Designing an antibody Fv against a thioesterase domain

A lysine stands on a strand of the target, its charged tip close to a greasy patch of methionine, leucine and valine. The target is a thioesterase domain-containing protein from Pseudomonadota, and the binder is an antibody Fv. All structures and binding effects here are model predictions, not experimental findings.

Target sequence: MKADEINQFLKQAFSGGQPPVVEAADGQTARCRIAYHPHQIRPGGTLSGPTMMALADTAAYALVLSAIGFQPLAVTTNLSIHFMRKPKPKDLIADVRMMKLGKSLAVMDVAIHSDGEEDLVAHSVVTYSIPPQSHGEQTGAA

Starting Fv: VH: QVQLVQSGAEVKKPGASVKVSCKASGYTLTGYYLHWVRQAPGQGLEWMGYIRSEFGVTKYNEKFRGKATMTSDTSASTAYMELSSLRSDDTAVYYCARNDPGDLAFAYWGQGTTVTVSS VL: DIVMTQSPSTLSASVGDRVTITCKASQDIFDVLAWYQQKPGKAPKLLISDADDLESGVPSRFSGSGSGTEFTLTISSLQPDDFATYFCQQLFNMTGTFGQGTKLEIK

Numbering runs sequentially along each chain. Antibody residues are marked heavy or light, and unmarked residues belong to the target. Each variant is made from the parent, the best design so far, and compared with it.

Light D50, in CDR-L2, forms a salt bridge with that lysine, K100. What does light D50W do? It is expected to hurt badly, and the Fv can no longer be placed reliably on the target. Tryptophan removes the negative charge and adds bulk, so the lost charge pair is a likely cause.

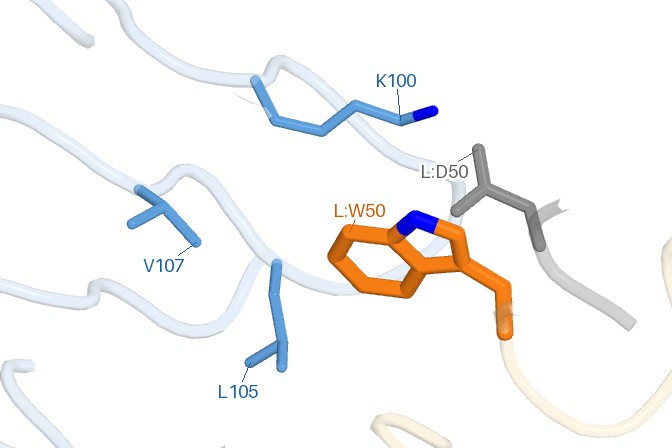
Light D50W near K100, L105 and V107, with the old side chain gray, the new one orange and target residues blue. In every panel, a dashed line is a polar contact in that particular model; the text follows the consensus of the predictions, so the two can differ.

Heavy D103, in CDR-H3, hydrogen-bonds to M99 backbone to backbone, light N93 grazes N78, and light T95 has no lasting contact. How do heavy D103E, light N93G and light T95Q fare together? Predicted binding is essentially unchanged, and the parent stays. Heavy E103 only brushes M99, light G93 brushes N78, and light Q95 stays clear. A new backbone hydrogen bond from heavy G31 to R97 may offset the lost one.

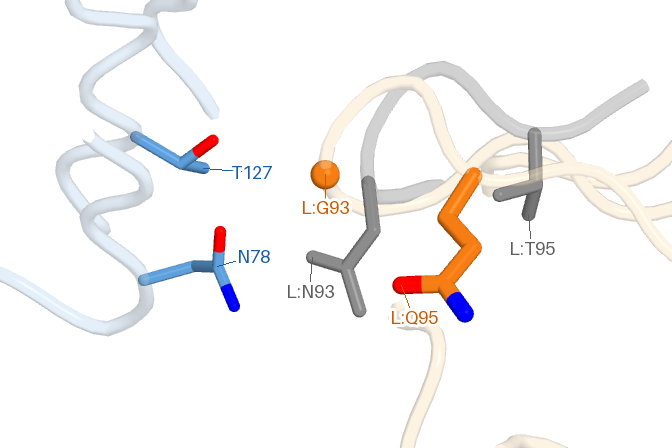
Light N93G and T95Q, shown with N78 and T127.

Heavy G31 skims R97, while heavy F55, in CDR-H2, rests against A111, L120 and H123. What follows from heavy G31K with heavy F55Y? The pair is predicted to stabilize the complex, and this variant becomes the parent. Heavy Y55 keeps the same three partners, and heavy K31 holds none. Tyrosine preserves the aromatic packing, but the contacts neither explain the gain nor assign it to one replacement.

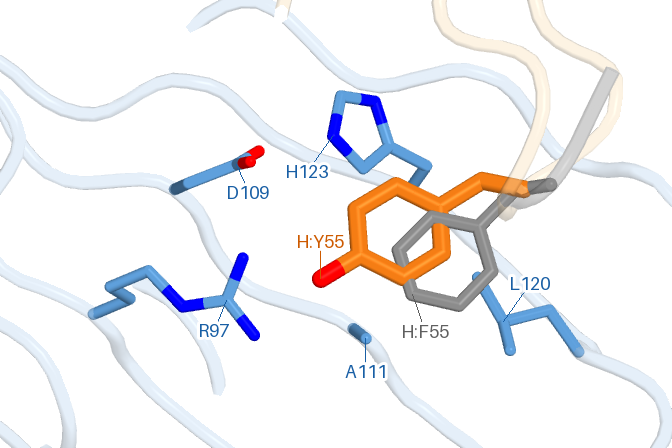
Heavy F55Y among R97, D109, A111, L120 and H123.

Light F30 lies against L105 and S129, light D50 pairs with K100, and light M94 touches M99. What if they are changed by light F30L, D50H and M94W? The variant is far less likely to bind, by the model, and yields no dependable binding geometry. Mostly neutral histidine is probably a poor substitute for the acid, though the altered packing shapes may also matter.

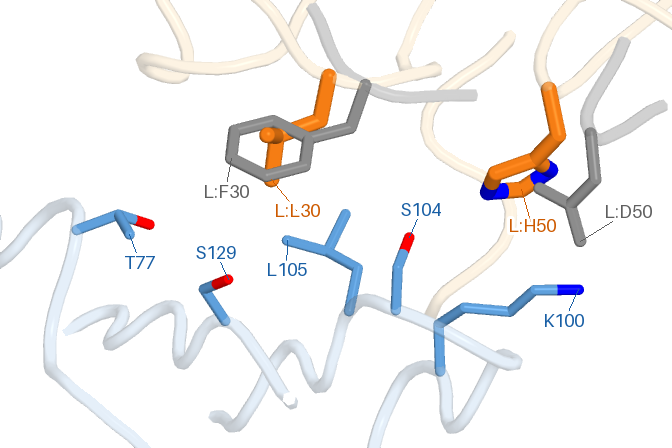
Light F30L and D50H, with T77, K100, S104, L105 and S129.

Heavy Y55 covers A111, L120 and H123. What is the effect of heavy Y55R? It is predicted to destabilize the complex severely. The arginine retains L120 and hydrogen-bonds to the E118 backbone, but gives up A111 and H123. This patch seems to prefer a broad ring, as in phenylalanine or tyrosine, to a flexible, charged chain.

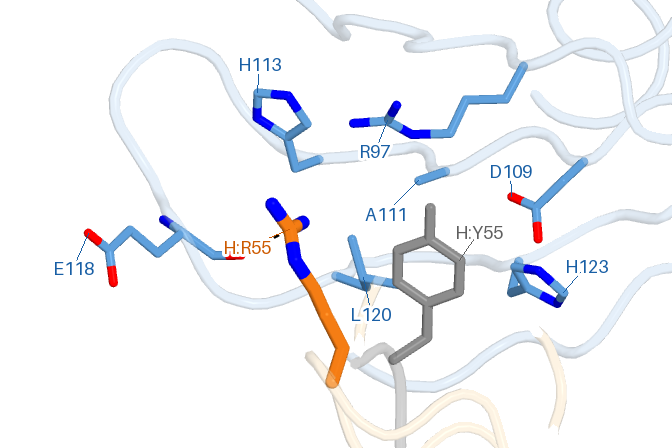
Heavy Y55R beside A111, E118, L120 and H123.

What happens when light D50, the partner of K100, undergoes the replacement D50K? A large loss of binding is expected, with no trustworthy pose. Two lysines would probably repel each other. Tryptophan, histidine and lysine all lack the negative charge, which suggests that the salt bridge is what this position contributes.

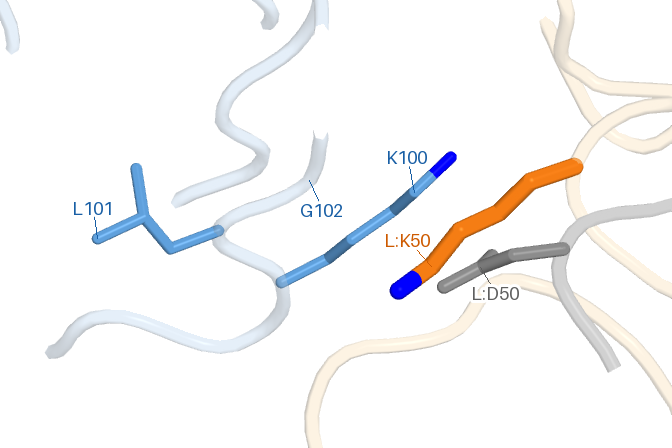
Light D50K near K100, L101 and G102.

Light F30 contacts L105 and S129, and light D52 forms a salt bridge with K103. How does light F30R with light D52W compare? The model makes binding much less likely and finds no convincing arrangement of the complex. A hydrophobic contact and a charge pair are disturbed at once, so either could be responsible.

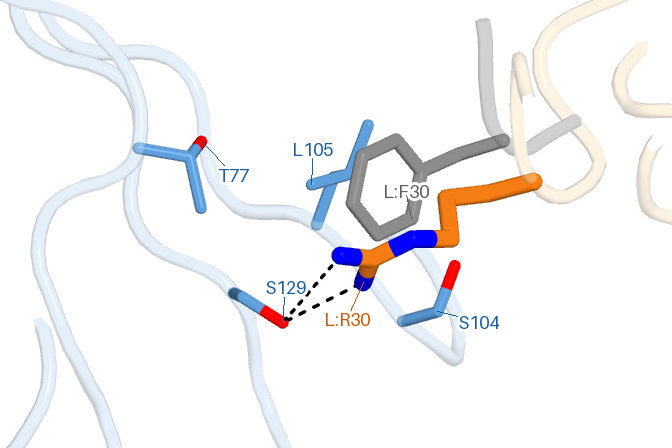
Light F30R with T77, S104, L105 and S129.

Light V32, in CDR-L1, leans on K100. What does light V32M bring? It is expected to help and is carried forward. Methionine keeps K100 and also reaches L105, while heavy L104 gains packing against V107 and light F30 loses S129. The longer, flexible nonpolar chain plausibly fills the space between the lysine's hydrocarbon stem and the target leucine.

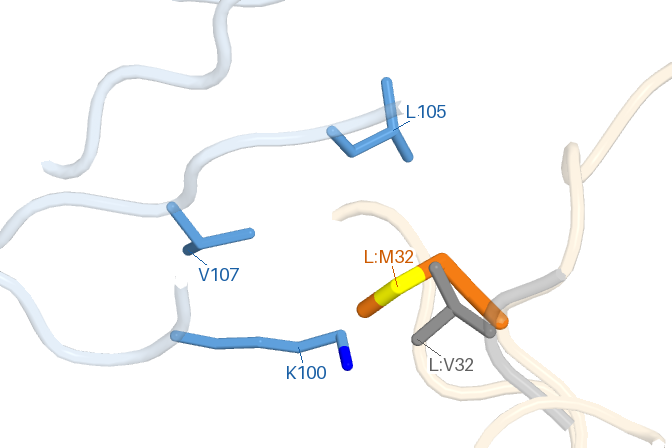
Light V32M beside K100, L105 and V107.

Heavy R52 forms a salt bridge with D109 but sits near the like charge of R97, while heavy L29 and heavy D100 have no regular target partners. What comes of heavy L29F, R52L and D100E? This variant is more likely to bind, by the model, and is the new parent. Heavy L52 only grazes R97, D109 and H123, and the other two remain out of contact. Heavy K31 gains a backbone hydrogen bond to R97, while heavy Y55 loses a contact with D109. Relief of repulsion may outweigh the lost salt bridge, but no replacement is tested alone.

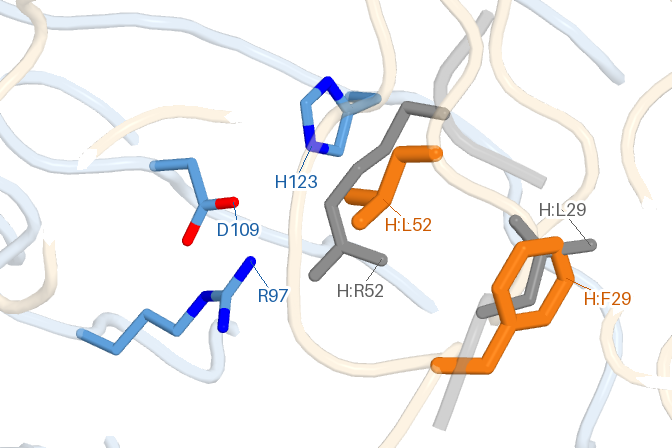
Heavy R52L and L29F, shown with R97, D109 and H123.

Light D53 just reaches K103. What does light D53S change? Predicted stability stays level, and the parent is retained. Serine makes no lasting contact, suggesting that this peripheral acid contributes little.

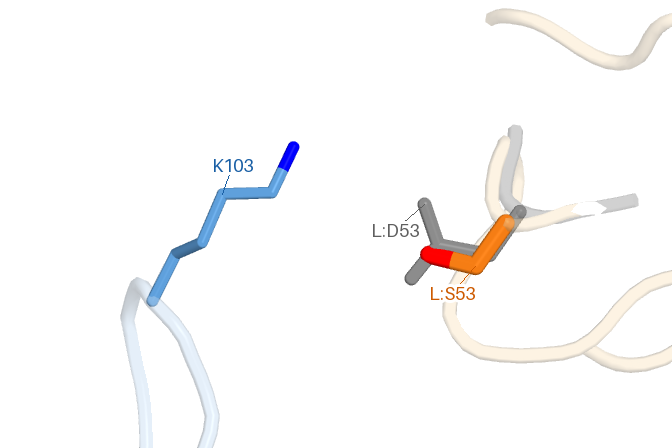
Light D53S near K103.

Heavy Y33 now lies against M99 and D109 and hydrogen-bonds to the latter, while heavy L104 nestles among M99, K100 and V107. What about heavy Y33M with heavy L104D? Together they are expected to hurt greatly, leaving the pose uncertain. Methionine lacks the tyrosine hydroxyl, and aspartate would bring charge into a largely nonpolar contact; both are plausible costs.

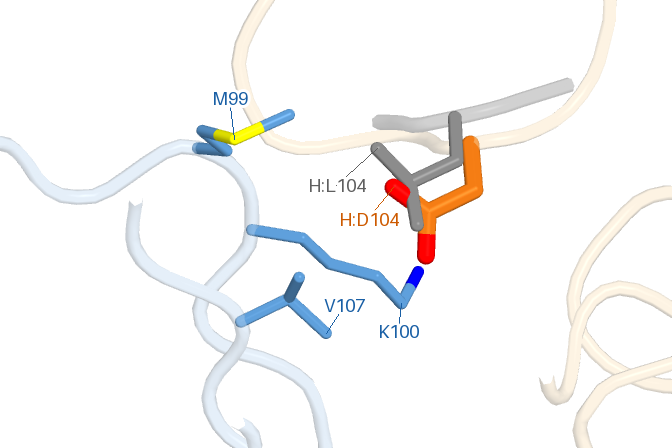
Heavy L104D, laid onto the parent's pose, with M99, K100 and V107.

Heavy T58 brushes H82, heavy G102 skims M99, K100 and L101, and light N93 now touches and hydrogen-bonds to N78. How do heavy T58L, heavy G102I and light N93T fare? Strong destabilization is predicted. Heavy L58 and light T93 hold no contacts, and heavy I102 adds no real packing. R97 gains a salt bridge with heavy E54 but also has the like charge of heavy K31 nearby. Losing the N78 bond or glycine's backbone freedom may be the cost, although the earlier variant with light N93G, made when that contact was faint, was tolerated.

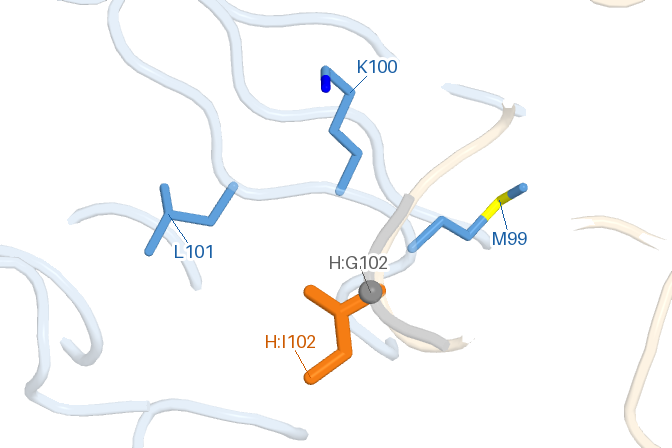
Heavy G102I alongside M99, K100 and L101.

Heavy V57 sits against M84 and H123, heavy L104 against M99, K100 and V107, and light F92 against L105. What results from heavy V57S, heavy L104F and light F92Q? Binding becomes far less likely, by the model. Heavy S57 trades its packing for a hydrogen bond to H123, heavy F104 keeps its partners, and light Q92 leaves L105. Light F30 picks up S104, while light N93 loses its bond to N78. The two polar replacements probably sacrifice useful hydrophobic contact, though the larger ring may share the blame.

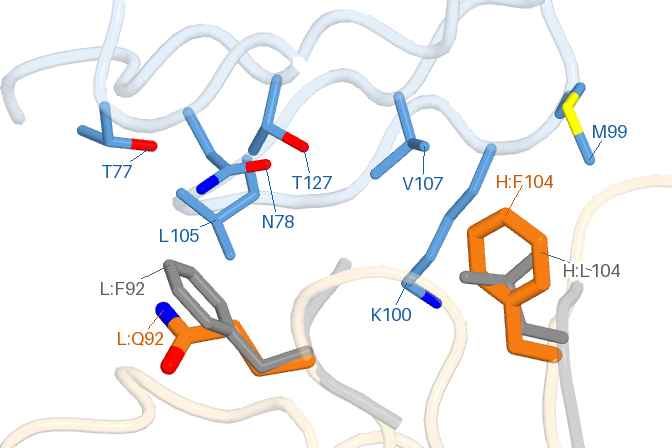
Heavy L104F and light F92Q, with N78, M99, K100, L105 and V107.

Heavy L52 lightly meets R97, D109 and H123, heavy G102 skims M99 through L101, and light E55 has no stable contact. What do heavy L52R, heavy G102L and light E55Q do? They are predicted to destabilize the complex greatly. Heavy R52 restores both the D109 salt bridge and the close approach to R97, and light Q55 stays clear. Heavy L102 reaches M98 and light M32 adds V107, but heavy L104 and light M94 lose M99, and heavy D103 loses a salt bridge it has in the parent with K100. Bulk in place of glycine may shift CDR-H3, and renewed repulsion may contribute.

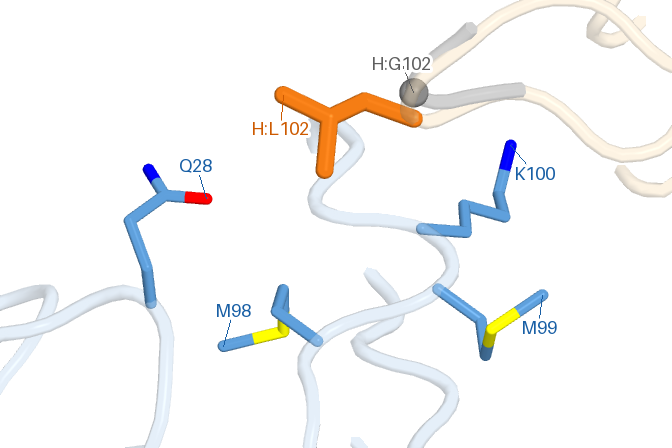
Heavy G102L near Q28, M98, M99 and K100.

Heavy K31 has a backbone hydrogen bond to R97, and light M32 spans K100 and L105. What is the effect of heavy K31G with light M32V? These reversions are expected to hurt, so the parent stands. Heavy G31 keeps the bond, but light V32 no longer reaches L105. K100 exchanges heavy D103 for light D31 as a salt-bridge partner, while heavy L52 gains H123 and light F30 regains S129. The loss fits the earlier gain from methionine alone, without excluding a role for heavy K31.

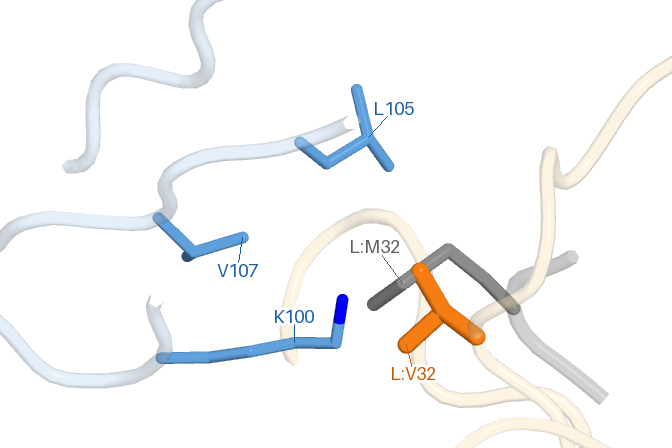
Light M32V beside K100, L105 and V107.

The best design is that parent, carrying heavy L29F, G31K, R52L, F55Y and D100E, plus light V32M. By the model, it is far more likely to bind than the starting Fv, and its interface is confidently predicted.

Final Fv: VH: QVQLVQSGAEVKKPGASVKVSCKASGYTFTKYYLHWVRQAPGQGLEWMGYILSEYGVTKYNEKFRGKATMTSDTSASTAYMELSSLRSDDTAVYYCARNEPGDLAFAYWGQGTTVTVSS VL: DIVMTQSPSTLSASVGDRVTITCKASQDIFDMLAWYQQKPGKAPKLLISDADDLESGVPSRFSGSGSGTEFTLTISSLQPDDFATYFCQQLFNMTGTFGQGTKLEIK

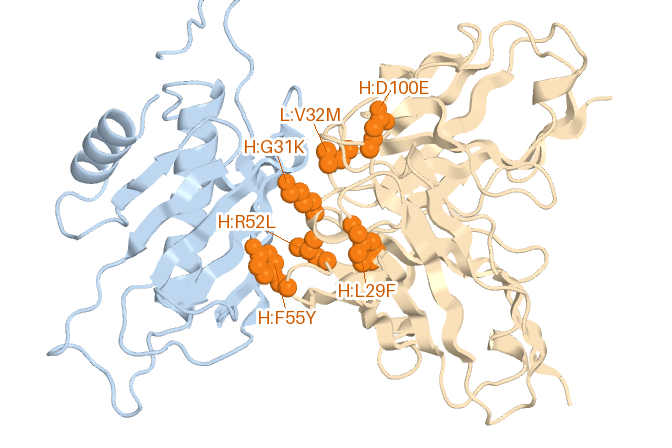
The final complex, with the target pale blue, the Fv pale orange and side chains that differ from the start as orange spheres.

The predictions favor a binder that meets the target's lysines with acids: light D50 and heavy D103 at K100 and, less certainly, light D52 at K103. They favor nonpolar cover for M99, L105 and V107, supplied by heavy L104 and light F30, M32, F92 and M94, with methionine preferred to valine at light 32. Heavy 55 suits an aromatic ring over A111 and L120, and heavy V57 adds packing against M84 and H123. Heavy Y33 and light N93 provide hydrogen bonds to D109 and N78, respectively.

The clearest predicted things to avoid are removing the acid at light 50 and putting arginine at heavy 55. Variants with several replacements also argue, more tentatively, against polar side chains on the hydrophobic patches, bulk at heavy G102, and a positive charge pointing toward R97.